# A nanobody against a Streptomyces acyl carrier protein

The target, an acyl carrier protein from an unclassified Streptomyces: MVEAADTSSEAVFNQVVDVLVDELGVPRSKITPESHVFRDLGLDSLDLMTAVTLFEGRFGVTILDEDIGHMVVVQDAADVVLSKVRS

The starting nanobody: QVQLVESGGGLVQAGGTLKLSCAASGSSVSNLLMAWYRQAPGKQRELVASITRRGSTHYADSVKGRFTISKDNAENTLYLRMNSLKPEDTAVYYCKAYELRDGIAVGYWGQGTQVTVSS

Modelled complex:
Amino acid sequence: MVEAADTSSEAVFNQVVDVLVDELGVPRSKITPESHVFRDLGLDSLDLMTAVTLFEGRFGVTILDEDIGHMVVVQDAADVVLSKVRS
Amino acid sequence: QVQLVESGGGLVQAGGTLKLSCAASGSSVSNLLMAWYRQAPGKQRELVASITRRGSTHYADSVKGRFTISKDNAENTLYLRMNSLKPEDTAVYYCKAYELRDGIAVGYWGQGTQVTVSS
């Protein structure tokens, strides 16, 4: 069923967005898959690390420094989380 | 620069309680993102609990309801109270902190404290 792969990807993305909104106070209207975490969302580097620790706890995954270096836009964060959940 | 020193580890029987401490220096814990990680032999280091600068807490599912993370601004110390300990909680527990320096998050680790839970 096509739903399982796409829904899992979208489910992870939506949960990533929920963390940004609920825990970091980012207005949901600012968040698209292409939104830059620093420039567009107004987050600083420590905010990004806060989000990462929340993802680790929520998803039960380990996110490495090398993974974090690839998180430029919101979709990157979702992709990293998805890859760790499926590994 | 931030320095972190863990204490409070030890040997405890299953079902027991321990309280870990992480004394911080070089910055106030109120300005830090802080977390406890643990690493069992042969396993990848994993998040146990985190507390944000605003005081919001999060827990790994495996410890939720049993462990409590907190910090004390007056003592500049992070705590982990561990209740209902299980043999699978056996690991070296590490304190982790991030501070913002010149716009960049800088991470610091403590030396670790051993927790051993016997059956």
């Amino acid at each position: 069923m096509v739903e399982a792969a796409d829904t899992s990807s979208e489910a992870v993305f939506n949960q990533v967005v929920d963390v940004l909104v609920d825990e970091l106070g980012v207005p949901r209207s600012k968040i698209t898959p292409e939104s830059h975490v620093f420039r567009d969302l107004g987050l600083d580097s420590l905010d990004l690390m806060t989000a990462v620790t929340l993802f680790e706890g929520r998803f039960g995954v380990t996110i490495l420094d090398e993974d974090i270096g690839h998180m430029v836009v919101v979709q990157d964060a979702a992709d990293v989380v998805l890859s760790k959940v499926r590994s | 620069q931030v320095q972190l020193v863990e204490s409070g580890g030890g040997l405890v029987q299953a079902g027991g309680t321990l309280k870990l401490s992480c004394a911080a220096s070089g910055s106030s814990v109120s300005n830090l993102l802080m977390a406890w990680y643990r690493q069992a032999p042969g396993k990848q280091r994993e998040l146990v609990a985190s507390i944000t600068r605003r005081g919001s807490t999060h827990y790994a599912d495996s410890v939720k309801g049993r462990f409590t993370i907190s910090k004390d601004n007056a003592e500049n110390t992070l705590y982990l109270r561990m209740n209902s300990l299980k043999p699978e909680d056996t690991a070296v527990y590490y304190c982790k902190a991030y501070e913002l320096r010149d716009g960049i998050a800088v991470g610091y680790w403590g030396q670790g404290t051993q927790v051993t839970v016997s059956s």

The site was largely helical, with a hydrophobic patch formed by target Leu46, Met49, Thr50, Thr53 and Leu54, bordered by acidic Glu23, Asp44, Asp47 and Glu56. The nanobody's three binding loops, CDR1 to CDR3, covered the patch, while its framework reached target Glu56 and Thr62. Residues are numbered sequentially along each chain, not by an antibody scheme.

All structures and outcomes here are a model's predictions, plausible but untested by experiment. Each candidate was made from the best design so far, the incumbent, and compared with it.

## The hydrophobic patch and its rim

The first candidate changed leucine 33 to isoleucine and underperformed the starting design by a wide margin in silico. In CDR1, Leu33 had rested against target Leu46, Met49 and Thr50, but the variant could not be placed reliably. Isoleucine branches closer to the backbone, which may have fitted poorly in this setting.

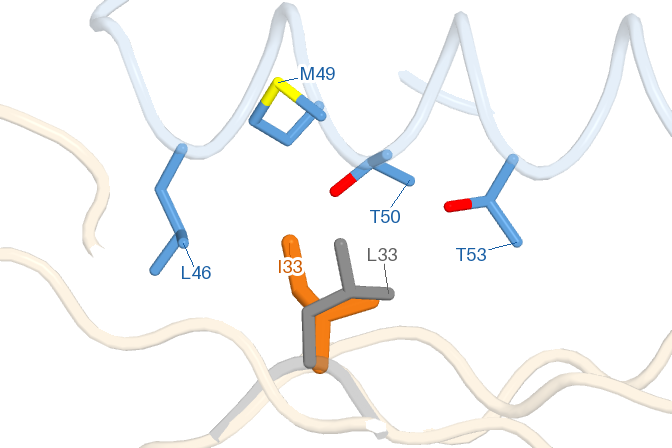
Leucine 33 to isoleucine beside target Leu46, Met49, Thr50 and Thr53, with the old side chain gray, the new one orange and target residues blue. Throughout, dashed lines are the polar contacts of just the one model drawn; the text counts only contacts that most of the models share.

Substituting threonine 52 to valine in CDR2 gave a candidate that strongly outperformed the incumbent and replaced it. The threonine had touched target Thr50, and valine kept that contact while adding target Leu54. Valine has nearly the same shape, with a methyl in place of the hydroxyl, so the gain probably came from presenting a nonpolar surface to the patch.

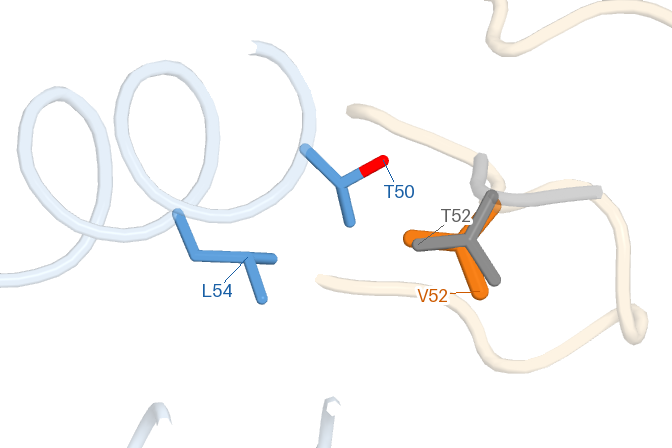
Threonine 52 to valine, with target Thr50 and Leu54.

Isoleucine 104 to glutamine, in CDR3, made no appreciable difference and was not kept. Both side chains only grazed target Ser45, suggesting a peripheral position. Elsewhere, binder Arg54 lost a hydrogen bond to the backbone of target Glu23, at no evident cost.

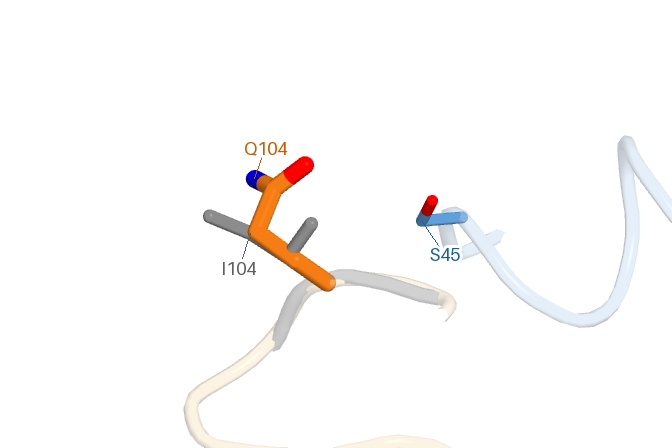
Isoleucine 104 to glutamine, with target Ser45.

The next candidate combined arginine 53 to histidine, tyrosine 98 to tryptophan and glycine 103 to phenylalanine, and it underperformed. Histidine retained the arginine's contact with target Leu46, and position 103 still only brushed target Ser45. At CDR3 position 98, tryptophan kept target Met49 but exchanged Leu46 for Thr53. Binder Arg54 and Ser56 lost their hydrogen bonds to target Glu23, and binder Leu47 left target Glu56. The interface seemed to have shifted, though no single substitution could be blamed.

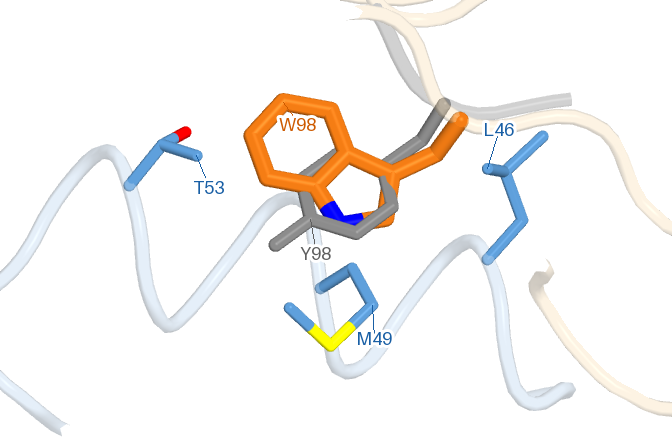
Tyrosine 98 to tryptophan, with target Leu46, Met49 and Thr53.

Tyrosine 98 to leucine underperformed badly in silico. The tyrosine had lain against target Leu46 and Met49, whereas the leucine variant had no dependable binding mode. In this incumbent, a smaller side chain may have left too much of that surface uncovered.

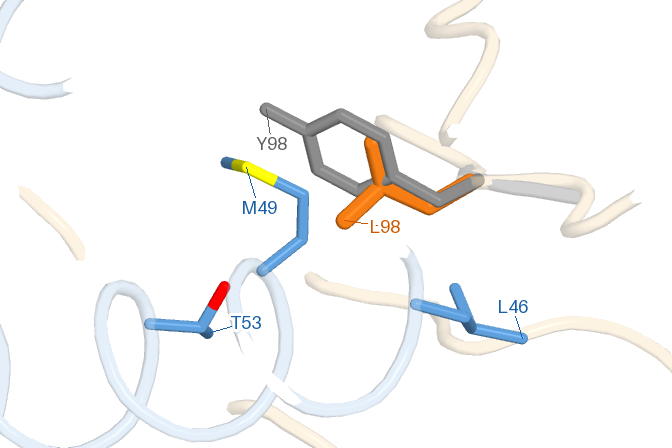
Tyrosine 98 to leucine, overlaid on the earlier design's pose, with target Leu46, Met49 and Thr53.

## CDR1 and CDR3 around target Leu46

With leucine 33 to glycine, the candidate greatly underperformed the incumbent. Removing the side chain took away the surface that had met target Leu46, Met49 and Thr50, and the complex became uncertain. Glycine's flexibility may also have loosened the loop.

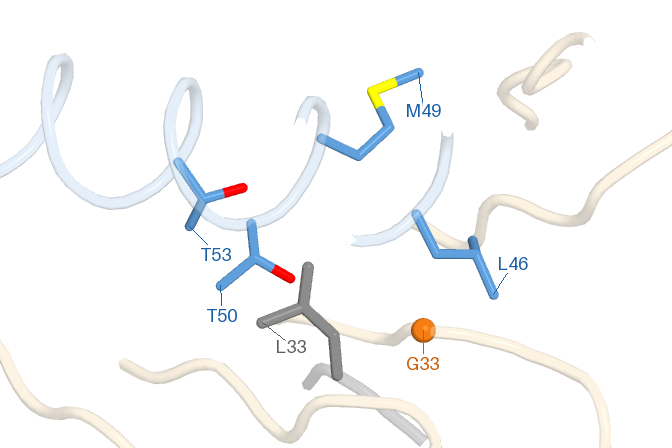
Leucine 33 to glycine, with target Leu46, Met49, Thr50 and Thr53.

Asparagine 31 to aspartate performed on a par with the incumbent, which stayed. Either residue made only glancing contact with target Leu46, so the added charge probably lay too far out to matter.

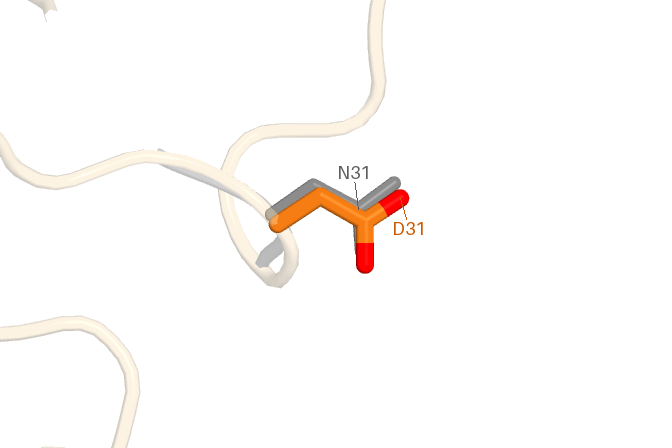
Asparagine 31 to aspartate, with no target residue near enough to be drawn.

Valine 52 to alanine, leucine 100 to isoleucine and alanine 105 to valine together underperformed severely. Binder Val52 had covered target Thr50 and Leu54, and Leu100 had met target Asp44 and Leu46. Binder Ala105 had nestled against target Ser45 and Leu46, with a backbone hydrogen bond to the serine. No convincing complex remained. Lost packing at 52 and crowding in CDR3 were both possible causes.

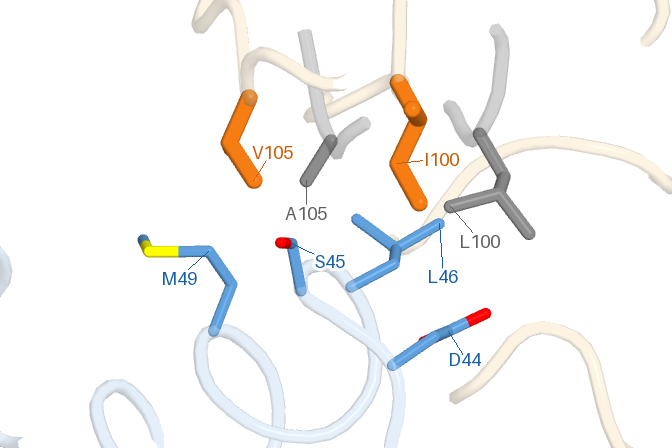
Alanine 105 to valine and leucine 100 to isoleucine, with target Asp44, Ser45, Leu46 and Met49.

Leucine 33 to isoleucine, now in the presence of binder Val52, again underperformed by far. Isoleucine reached target Leu46 and Thr50 but missed Met49. Three more distant interactions also disappeared: binder Leu47 with target Glu56, binder Ser56 with target Glu23, and binder Leu100 with target Asp44. In this background, a small change of shape apparently disturbed the seating of the whole nanobody.

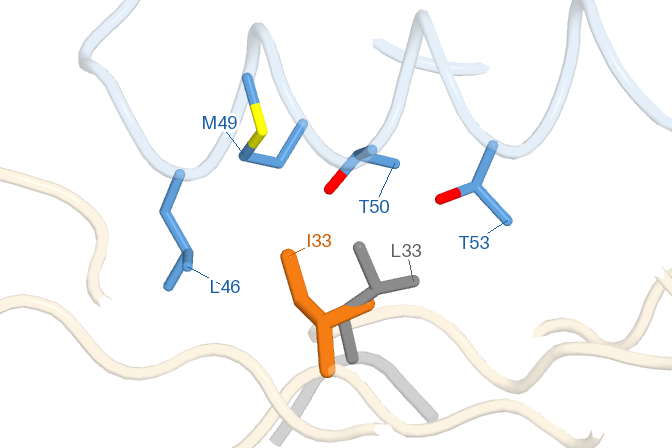
Leucine 33 to isoleucine, with target Leu46, Met49, Thr50 and Thr53.

A candidate carrying leucine 33 to threonine, serine 50 to aspartate and leucine 100 to arginine heavily underperformed in silico. Its position on the target was unresolved. Both leucines had contacted target Leu46, and binder Ser50 had lain just within reach of target Thr53 and Leu54. Polar and charged groups would be costly to bury there, although their separate effects were unknown.

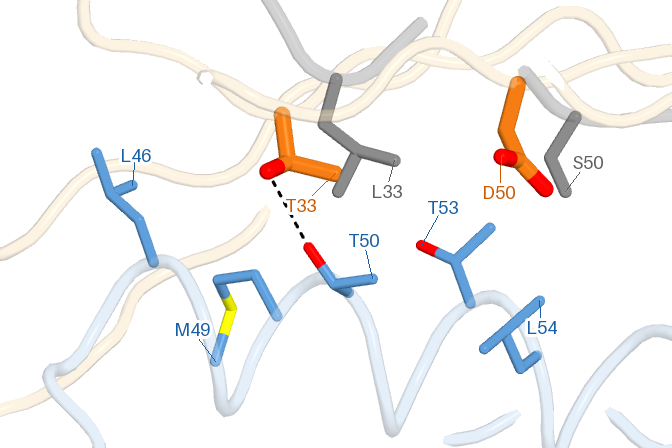
Leucine 33 to threonine and serine 50 to aspartate, with target Leu46, Met49, Thr50, Thr53 and Leu54.

## CDR2 and the acidic border

Histidine 58 to arginine, glycine 103 to valine and isoleucine 104 to glutamine produced a candidate that markedly underperformed. Binder His58 had hydrogen-bonded to target Glu23 and packed against both it and Leu54, while the other two positions only skimmed target Ser45. The variant found no reliable orientation. Since Gln104 alone had been neutral, suspicion fell on losing either the histidine's fit or the glycine's backbone freedom.

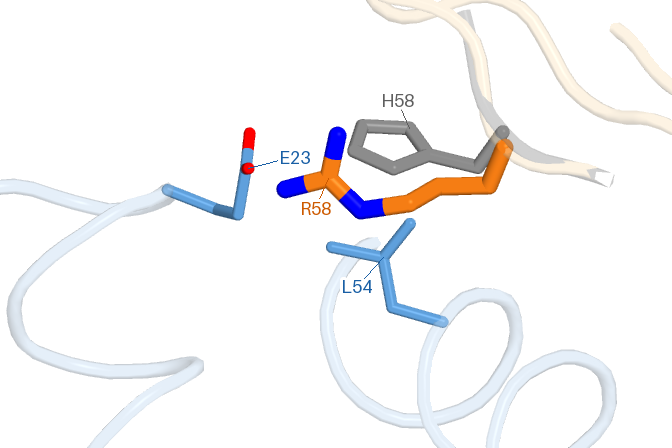
Histidine 58 to arginine, overlaid on the earlier design's pose, with target Glu23 and Leu54.

The combination of leucine 33 to phenylalanine, arginine 53 to glutamate and serine 56 to threonine also underperformed by a large margin. Binder Leu33 and Arg53 had both touched target Leu46, and Ser56 had hydrogen-bonded to target Glu23. The new complex was poorly defined. Phenylalanine may have crowded the patch, or glutamate may have been repelled by target Asp44 and Asp47.

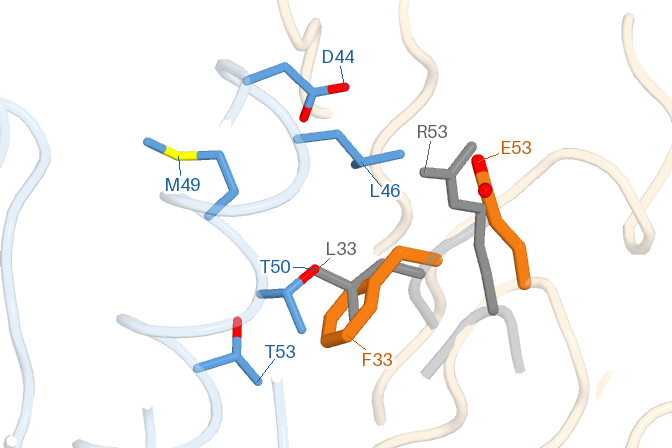
Leucine 33 to phenylalanine and arginine 53 to glutamate, with target Asp44, Leu46, Met49, Thr50 and Thr53.

Leucine 33 to isoleucine, glycine 55 to aspartate and isoleucine 104 to glutamine together outperformed the incumbent in silico, and all three were carried forward. Binder Ile33 touched only target Leu46, Gln104 remained marginal, and position 55 had no lasting target contact before or after. Binder Arg53 moved from target Leu46 to Leu24, packing against it and hydrogen-bonding to its backbone. Meanwhile, binder Tyr98 lost target Leu46, and binder Arg54 lost its bond to target Glu23. Asp55 may have reshaped CDR2, but it was never tested alone.

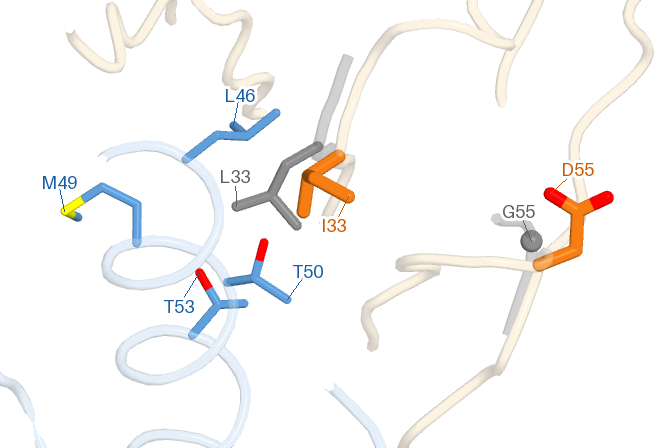
Leucine 33 to isoleucine and glycine 55 to aspartate, with target Leu46, Met49, Thr50 and Thr53.

## Around target Met49 and Leu54

Valine 52 to asparagine, tyrosine 98 to arginine and glutamine 104 to arginine drastically underperformed the new incumbent. Binder Val52 had met target Thr50 and Leu54, Tyr98 had met target Met49, and Gln104 had grazed target Ser45. The variant could not be positioned with confidence, plausibly because two packing residues had become strongly polar.

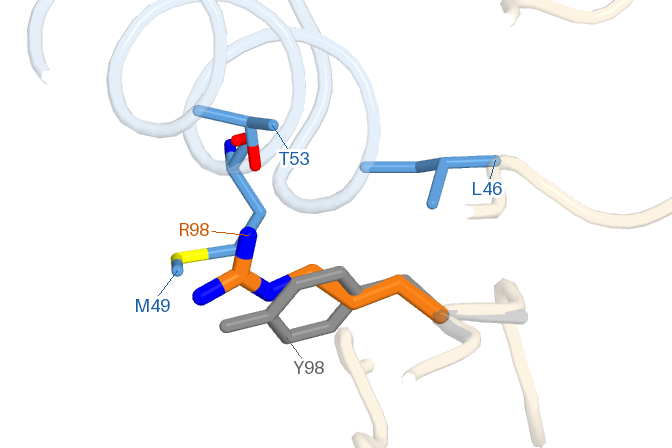
Tyrosine 98 to arginine, overlaid on the earlier design's pose, with target Leu46, Met49 and Thr53.

Tyrosine 98 to histidine underperformed. Histidine still touched target Met49, as binder Ile33 now did too, but binder Val52 lost target Leu54. The more polar ring may have been a poorer partner for methionine.

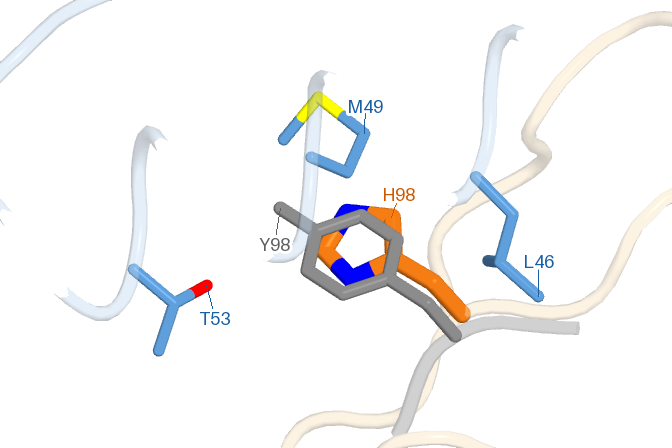
Tyrosine 98 to histidine, with target Leu46, Met49 and Thr53.

Reverting isoleucine 33 to leucine left performance essentially unchanged, so isoleucine stayed. Leucine regained target Met49 and Thr50 alongside Leu46, yet the extra contacts brought no advantage. Isoleucine was therefore tolerated in this background, but was unlikely to have driven the earlier gain.

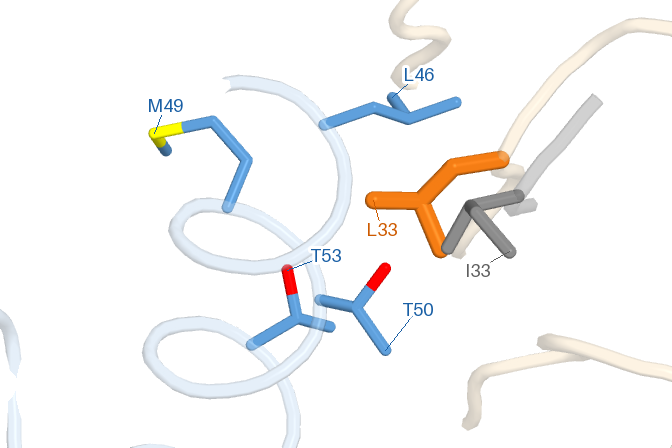
Isoleucine 33 to leucine, with target Leu46, Met49, Thr50 and Thr53.

Tyrosine 98 to leucine, tried on this incumbent, outperformed it in silico and was adopted. Leucine preserved the contact with target Met49, while binder Ala105 lost target Leu46. The contacts did not explain the gain, but they suggested why the substitution was now tolerated. When it had failed, the tyrosine had also been covering target Leu46. Here it met only Met49, for which leucine may have sufficed.

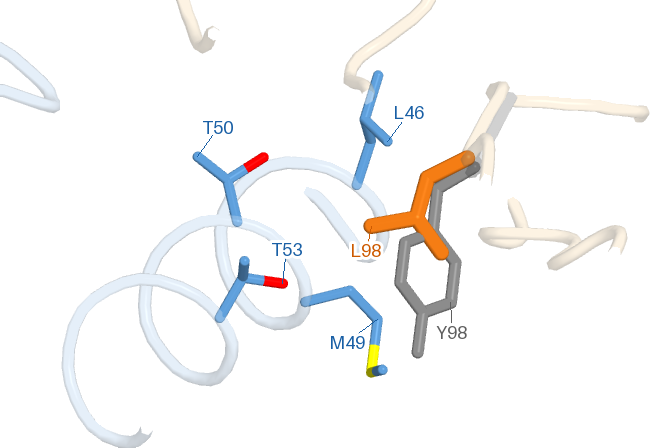
Tyrosine 98 to leucine, with target Leu46, Met49, Thr50 and Thr53.

Serine 50 to leucine underperformed sharply. Leucine packed against target Thr53 and Leu54, which serine had scarcely reached. Binder Arg53 gained a salt bridge to target Asp44, and both it and binder Ala105 gained target Leu46. However, framework residues Tyr37 and Leu47 lost their packing on target Glu56, and framework Arg45 lost its backbone hydrogen bond to target Thr62. The larger side chain probably acted as a wedge, lifting the framework away.

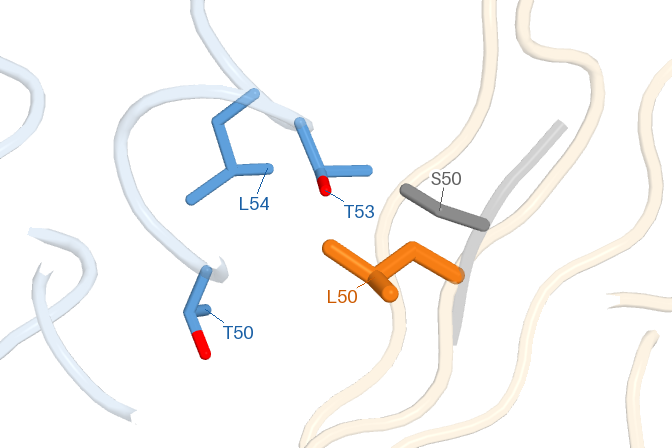
Serine 50 to leucine, with target Thr50, Thr53 and Leu54.

## What the target wants from a binder

The best design carried Ile33, Val52, Asp55, Leu98 and Gln104 and far outperformed the start in silico, with a confidently predicted interface.

Its sequence was: QVQLVESGGGLVQAGGTLKLSCAASGSSVSNLIMAWYRQAPGKQRELVASIVRRDSTHYADSVKGRFTISKDNAENTLYLRMNSLKPEDTAVYYCKALELRDGQAVGYWGQGTQVTVSS

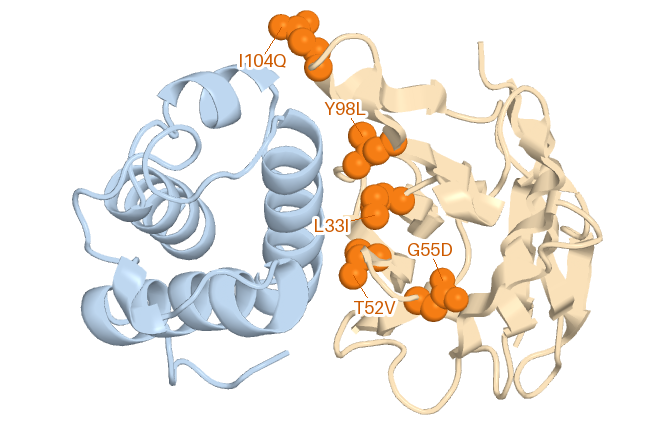
The final complex, with the target pale blue, the binder pale orange and side chains that differ from the start as orange spheres.

The predictions favored moderately sized nonpolar side chains over the patch: binder Val52 on target Thr50 and Leu54, Leu98 on target Met49, and Leu100 and residue 33 on target Leu46. Valine 52 gave the clearest single gain. Isoleucine 33 and leucine 98 worked only in a background containing Asp55 and Gln104, so their value depended on context.

At the border, the favored design offered hydrogen-bond donors and positive charge. Binder Ser56 and His58 bonded to target Glu23, and binder Arg53 engaged target Asp47 and the backbone of Leu24. The small binder Ala105 made a backbone bond to target Ser45. Framework Tyr37 and Leu47 held target Glu56, while framework Gln44 and Arg45 met target Thr62.

Binder positions 31 and 104 tolerated the polar substitutions tested singly. The predictions disfavored removing the side chain at 33, adding bulk at 50, and combinations that placed polar or charged groups over the patch. Extra local contacts did not pay when the framework lost its grip.